The target was a DUF2379 domain-containing protein from Corallococcus: MVEDLEGDWHQLRTLDTRVQQGGTMALDEPLRALLRRAGPSLAMTDSEVEAGLRTPEAAMALLHEMRQRVTEGSRRLGDALHRMYRLRDQGDLDGARQQLRDVLAVEVVPYYRELAEGQLADLD

The starting nanobody, numbered sequentially along its chain, was: DVQLVESGGGSVQAGGSLRLSCAASGKTVIFDAMGWFRQAPGKEREGVAAGFADGSRTYYADSVKGRFTVSLDNAENTVYLQMNSLKPEDTALYYCAATKAHLVGLYLPDLFKYWGQGTQVTVSS

Here is the predicted structure of the unmutated complex.
């Protein structure tokens, strides 16, 4: 459930896009449940999530931050994987490893970290 | 079940152009990333071009960069591949692929859970 990218993370993106385009968002129980479920998967503490649930404005900010962690993590890892495979195919294994280490130096999201760690291990 | 349907393949002389398109057969599934893979006779399947459905990031294989352009139409849930300056080396069966996961990579086909049947592209000298 925590790593369900097809469900909770998709809903975060859909809702945030609607809000950023001027749509409205009710801070109802389904939204609260979504943000609580998604928080751990995005390296947010229960305290951070609950602070975001205090007002509709705070929830919109939390939703956007969560969406940004999904989007930025995916872009960061996707770019790094592209560079890593090219460097590996050229025989530059040290350069390939560095691409993944650079991700791990800044990435907090467990899913993206685990993927980066797995790919780094496969290079050895 | 959702199926991806490619169209636009065919035969063309070197230097020519083709435009591939791929659409989902149902409308209830929204993909976060889509792209194109190809397999030439006797070779491994390779990633060609892929990107996020919102157009925020795209990736191209070095062998096609500058000649091919991937584009996505969010309103139609469709991905296109514009192929210009085609070479005989581009001859292959081209597959459309998609995922609901928010991650894309040309070198990790296992990330893509939805695949089309392929459309043949043949480039003659």

All structures and binding effects described here were computed, not measured.

p.Tyr107Thr in the binder's CDR3: a much worse predicted binder. Tyr107 had rested against target His82 and Tyr85, and with threonine there was no reliable model of the complex. The short side chain may have been unable to reach that part of the helix. The starting design stayed as the baseline.

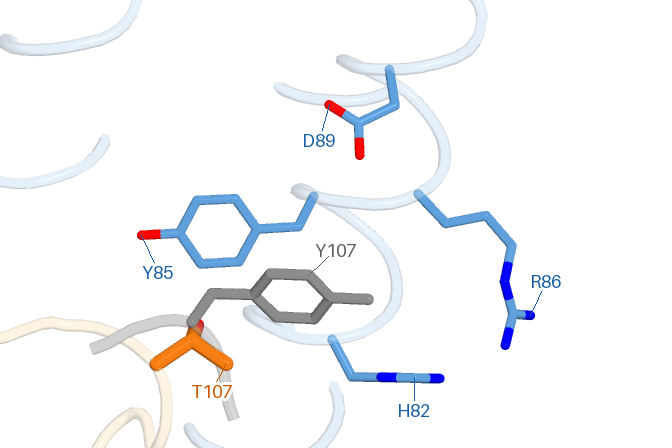
Binder p.Tyr107Thr with target His82, Tyr85, Arg86 and Asp89, showing the old side chain in gray, the new one in orange and target residues in blue. Throughout, dashed lines are the polar contacts of just the one model drawn; a bond that most other predictions lack is treated as absent in the text.

The CDR2 mutant p.Tyr59Phe was computationally classified as strongly affinity-reducing. Tyr59 had lain against target Gly78, Asp79 and His82, hydrogen-bonding to the backbone and side chain of Asp79. The mutant could not be placed with confidence. Since phenylalanine lacks only the hydroxyl, those bonds probably mattered.

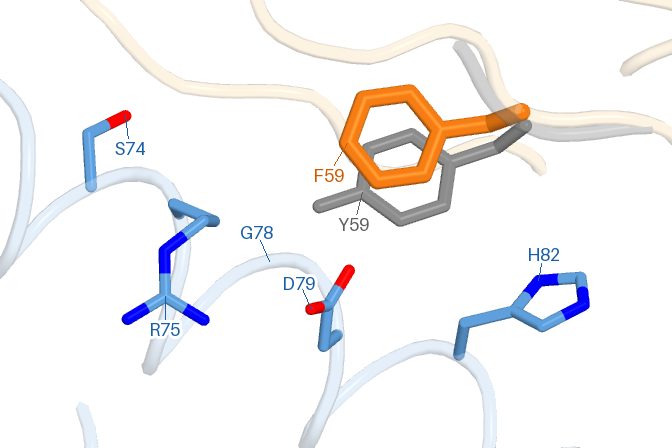
The p.Tyr59Phe mutant laid onto the earlier pose, with target Gly78, Asp79 and His82.

The short version for p.Ala101Phe plus p.Tyr107Arg in CDR3: much better predicted binding. Ala101 had only grazed target Glu6, whereas Phe101 contacted target Leu5, Glu6, Trp9 and Tyr111 and made a backbone hydrogen bond to Glu6. Arg107 gave up target His82, kept Tyr85 and formed a salt bridge to Asp89, despite the nearby positive charge of Arg88. This comparison could not divide the credit, and both replacements entered the baseline.

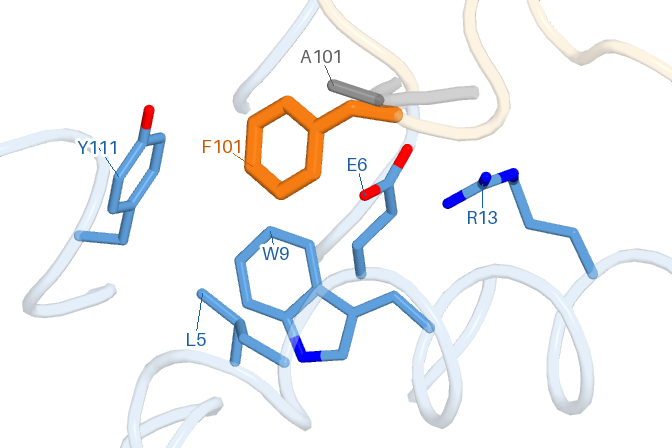
The p.Ala101Phe replacement with target Leu5, Glu6, Trp9 and Tyr111.

Modelled binding by the p.Leu103Ile variant trailed far behind that of the baseline. This CDR3 leucine had packed against target Ser74 and Leu77. Isoleucine made only a backbone hydrogen bond to Ser74, leaving the packing to binder Val104, and binder Tyr59 lost its hydrogen bonds to target Asp79. Branching closer to the backbone may have shifted the loop.

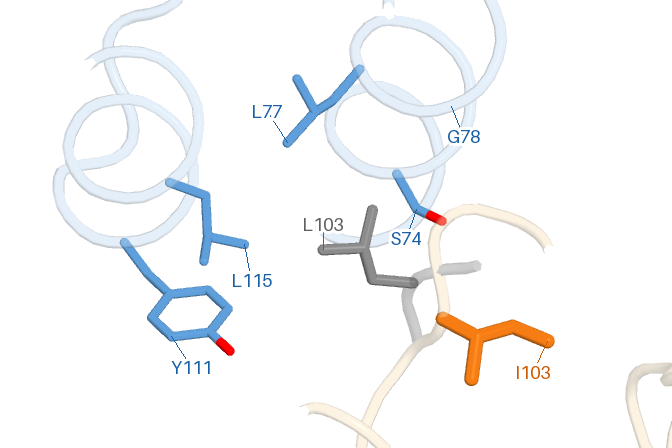
The p.Leu103Ile replacement with target Ser74, Leu77 and Gly78.

p.Arg107Tyr, restoring the original CDR3 residue: a far worse binder in the prediction. Arginine had touched target Tyr85 and paired with Asp89, which neutral tyrosine could not do, and no dependable pose emerged. Binder Phe101 was therefore not enough by itself to deliver the earlier gain.

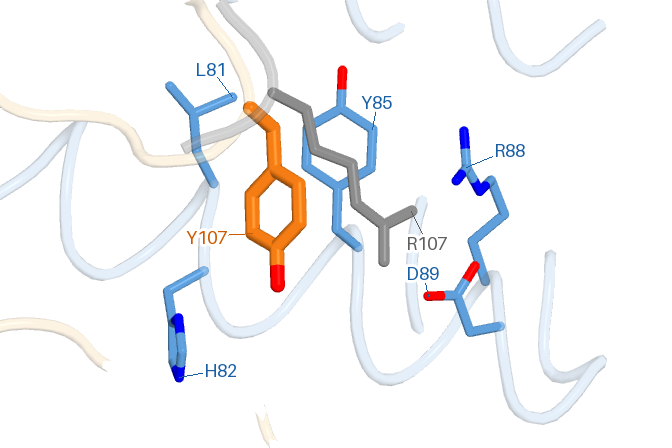
The p.Arg107Tyr replacement with target Tyr85, Arg88 and Asp89.

For the CDR2 mutant p.Arg57Gln, the predicted classification was affinity-reducing. Glutamine still touched target Arg75, but the salt bridge to target Asp79 became a hydrogen bond. Relieving the repulsion from Arg75 apparently did not compensate for losing the charge pair.

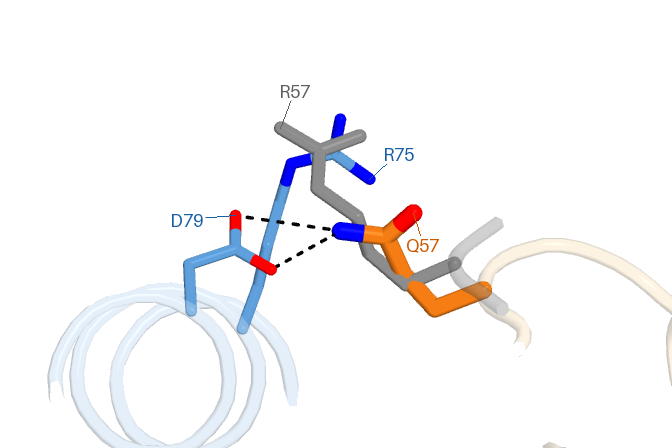
The p.Arg57Gln replacement with target Arg75 and Asp79.

In short, p.Tyr59Val in CDR2 with p.Leu106Ala in CDR3 was expected to bind much worse. Valine could not reproduce tyrosine's hydrogen bonds to target Asp79, while Leu106 had merely brushed target Tyr85. That made position 59 the likelier cause, although the paired mutant gave no trustworthy structure to inspect.

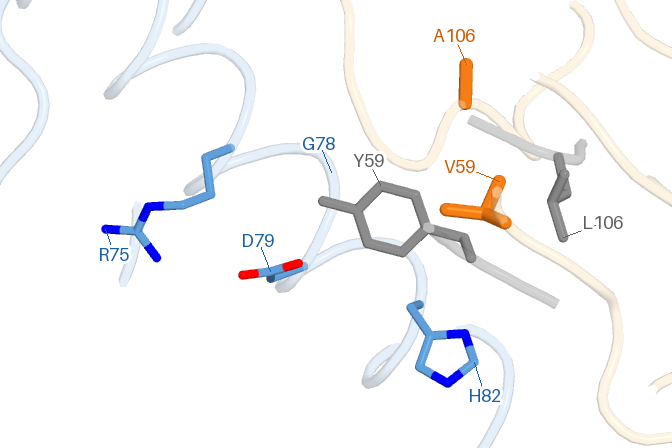
The p.Tyr59Val and p.Leu106Ala mutant with target Gly78, Asp79 and His82.

Predicted binding by the CDR3 variant p.Gly105Leu fell far below the baseline's. Leucine packed against target Leu81 and Tyr85, which glycine had hardly reached, but binder Tyr59 lost its packing against target Asp79 and its bond to that residue's backbone. The extra bulk or reduced flexibility may have disturbed the neighbouring interface.

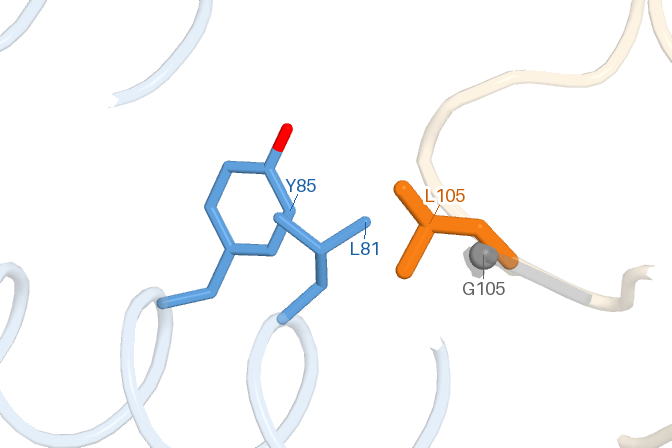
The p.Gly105Leu replacement with target Leu81 and Tyr85.

p.Phe52Gln in CDR2: a much weaker binder as modelled. Phenylalanine had leaned on target Ser74, while glutamine found no lasting partner. Binder His102 also lost its backbone hydrogen bond to Ser74, and binder Leu103 traded packing there for a backbone bond. The ring may have helped position CDR3.

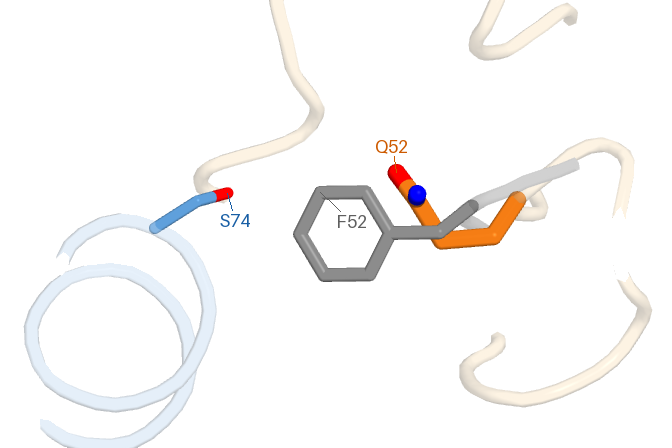
The p.Phe52Gln replacement with target Ser74.

The CDR3 mutant p.Arg107Trp was classed by the computation as sharply affinity-reducing. Arginine's contacts with target Tyr85 and Asp89 gave way to an uncertain binding mode. A large neutral ring seemed a poor substitute for a flexible, positively charged side chain.

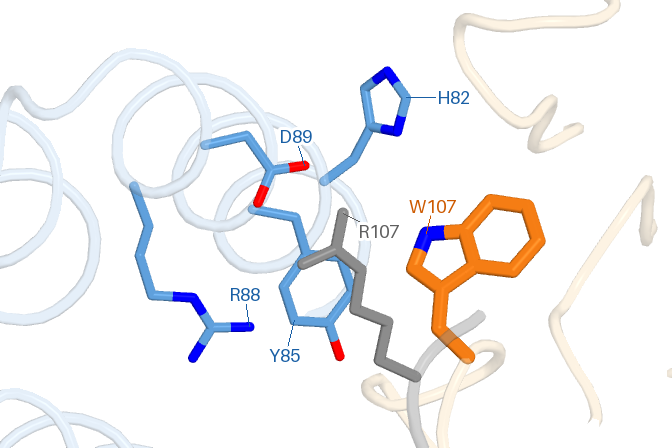
The p.Arg107Trp mutant laid onto the earlier pose, with target Tyr85, Arg88 and Asp89.

The short version for p.His102Tyr in CDR3: better predicted binding. Tyrosine retained histidine's contacts with target Arg13 and Ser74, exchanged Val70 for Thr71, and added packing and a hydrogen bond to Arg75. Binder Asp54 and Ser56 also engaged that arginine. This polar network plausibly outweighed the loss of backbone bonds from binder Lys100 and Phe101 to target Glu6. Tyr102 joined the baseline.

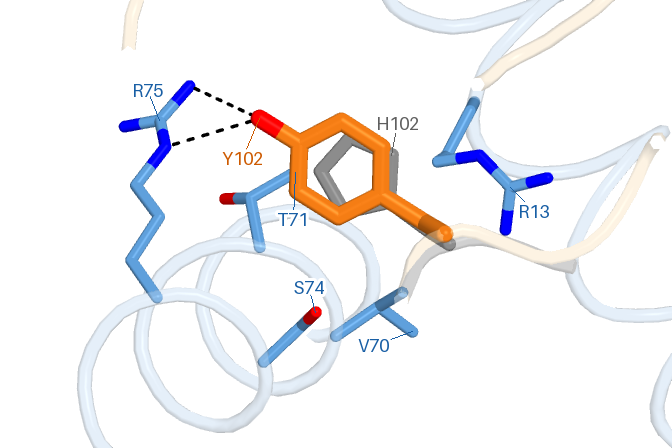
The p.His102Tyr replacement with target Arg13, Val70, Thr71, Ser74 and Arg75.

Computed binding by the CDR3 variant carrying p.Lys100Thr and p.Arg107Tyr lagged far behind that of the baseline. Lys100 had touched target Glu6 and His10; threonine contacted only Glu6, with a hydrogen bond. Tyr107 still met target Tyr85 but lacked the salt bridge to Asp89. Each replacement removed a positive charge near an acidic target residue, so either could have contributed.

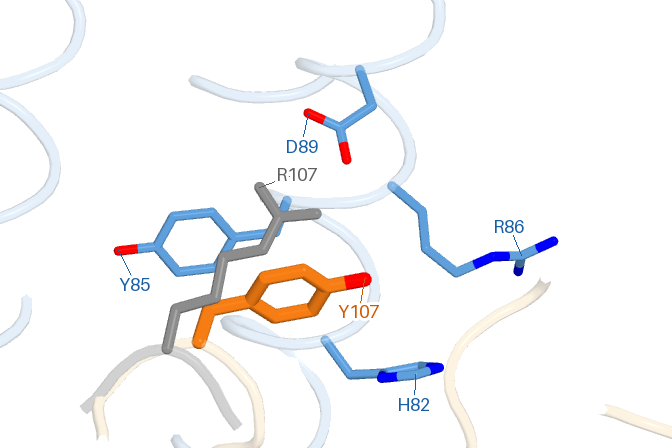
The p.Arg107Tyr replacement with target His82, Tyr85, Arg86 and Asp89.

p.Phe101Leu with p.Tyr102Arg, both in CDR3: a far poorer predicted binder. Leucine preserved the contacts with target Glu6, Trp9 and Tyr111. Arg102 held target Thr71 and Ser74 but lost Arg13 and Arg75, and binder Asp54 and Ser56 also let go of Arg75. Repulsion between arginines was a plausible explanation, though neither replacement was tested alone.

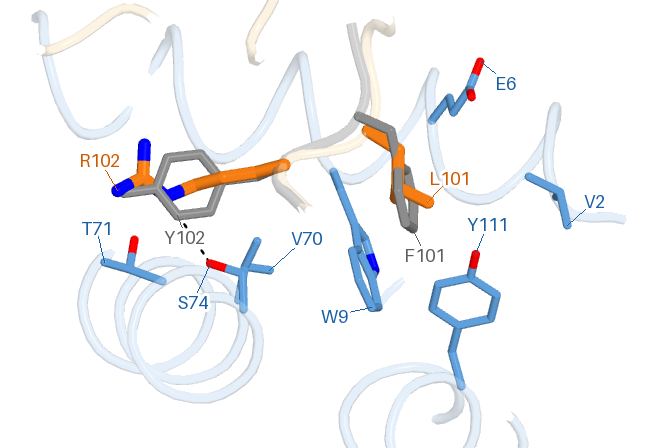
The p.Phe101Leu and p.Tyr102Arg replacements with target Glu6, Trp9, Thr71, Ser74 and Tyr111.

The single mutant p.Arg107Tyr, now on the Tyr102 baseline, was predicted to be strongly affinity-reducing. Contact with target Tyr85 survived, but the Asp89 salt bridge disappeared, as did the links from binder Asp54 and Ser56 to target Arg75. This reversion was thus enough for a large loss without p.Lys100Thr.

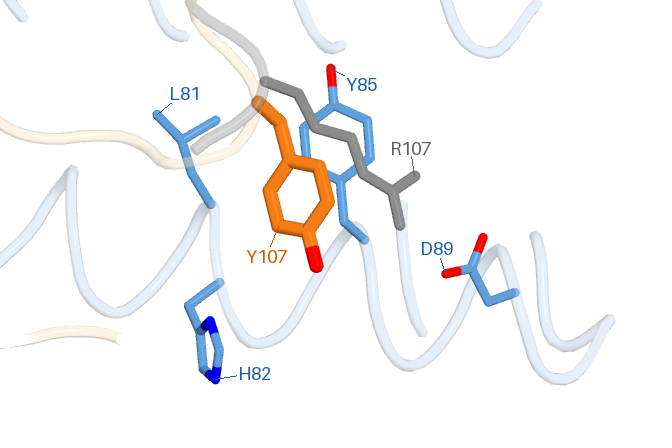
The p.Arg107Tyr replacement with target Leu81, His82, Tyr85 and Asp89.

The upshot for p.Tyr59Lys in CDR2: much worse expected binding. Lysine might in principle have paired with target Asp79, but no convincing complex was obtained. As with phenylalanine and valine, the result suggested that this site needed both a ring against target Gly78 and Asp79 and a well-placed hydroxyl.

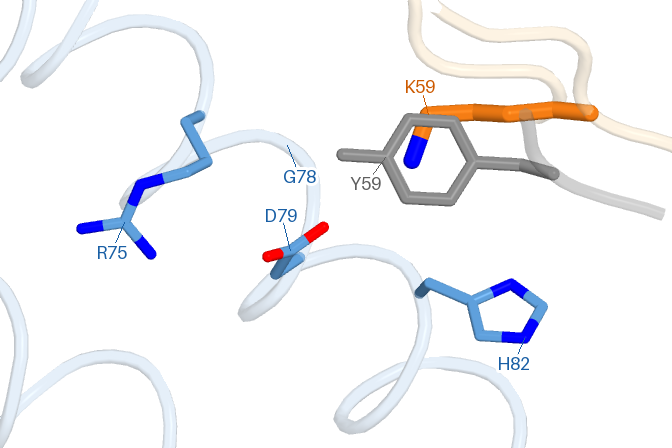
The p.Tyr59Lys replacement with target Arg75, Gly78, Asp79 and His82.

Predicted binding by the CDR3 variant p.Phe101Lys surpassed that of the baseline. Lysine gave up the ring's contacts with target Trp9 and Tyr111 but stayed against Glu6 and formed a salt bridge to it. Binder Asp54 switched from target Arg75 to Arg13, and binder Arg57 gained hydrogen bonds to target Ser74. The new charge pair and these rearrangements apparently outweighed the lost aromatic packing, and Lys101 was carried forward.

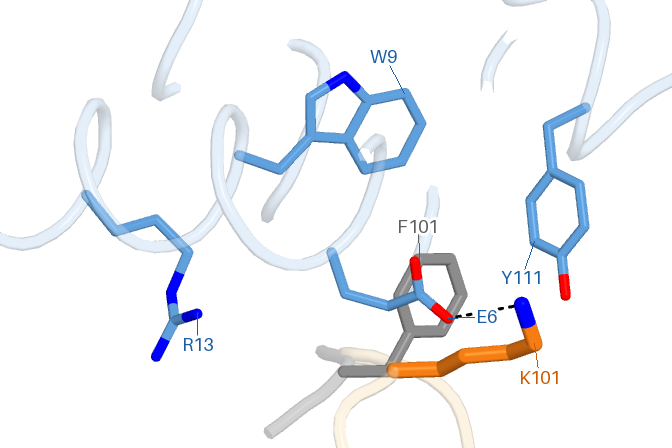
The p.Phe101Lys replacement with target Glu6, Trp9, Arg13 and Tyr111.

p.Lys101Arg with p.Val104Ala in CDR3: a much worse binder by computation. Arginine left target Glu6, pairing instead with Glu3 and touching Tyr111. Val104 had skimmed target Gly78 and Leu81, while alanine made no persistent contact. The redirected charge, the smaller side chain or both could have been responsible, and the baseline stood.

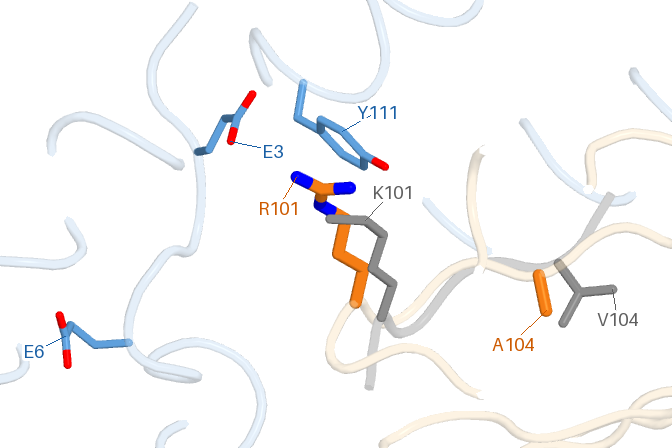
The p.Lys101Arg and p.Val104Ala replacements with target Glu3, Glu6 and Tyr111.

The best design carried p.Ala101Lys, p.His102Tyr and p.Tyr107Arg. It had a confidently modelled interface and was predicted to bind far better than the start. Its sequence was: DVQLVESGGGSVQAGGSLRLSCAASGKTVIFDAMGWFRQAPGKEREGVAAGFADGSRTYYADSVKGRFTVSLDNAENTVYLQMNSLKPEDTALYYCAATKKYLVGLRLPDLFKYWGQGTQVTVSS

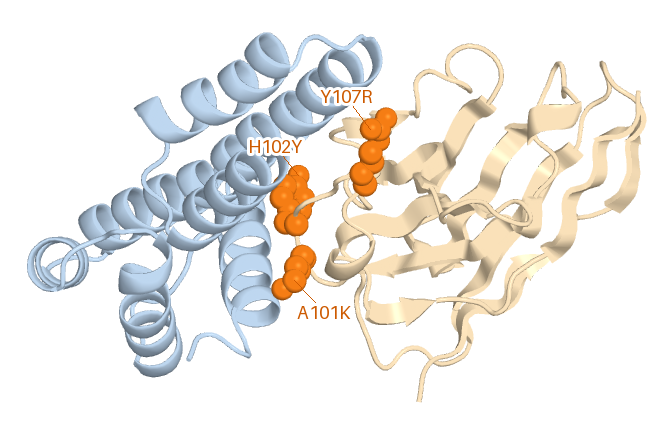
The whole final complex, with the target pale blue, the binder pale orange and side chains that differ from the start as orange spheres.

On this helical target surface, the predictions favored positive binder side chains facing acidic residues: Lys101 at target Glu6 and Arg107 at target Asp89. Between them, they favored tyrosines, with binder Tyr59 hydrogen-bonding to target Asp79 and binder Tyr102 lying against target Arg13, Thr71 and Ser74. They also supported keeping binder Leu103 against target Leu77, arginine at binder position 57 and phenylalanine at 52. Binder Asp32 and Asp54 paired with target Arg13, although neither was varied.

The binder changes to avoid, by these predictions, were replacing Tyr59, putting a neutral residue at 107, introducing isoleucine at 103 or glutamine at 52 or 57, and adding bulk at Gly105. Arginine at 101 or 102 was suspect too, but was tested only alongside other replacements. Extra hydrophobic contact did not reliably help, and well-placed charges and hydrogen bonds appeared to be the better guide.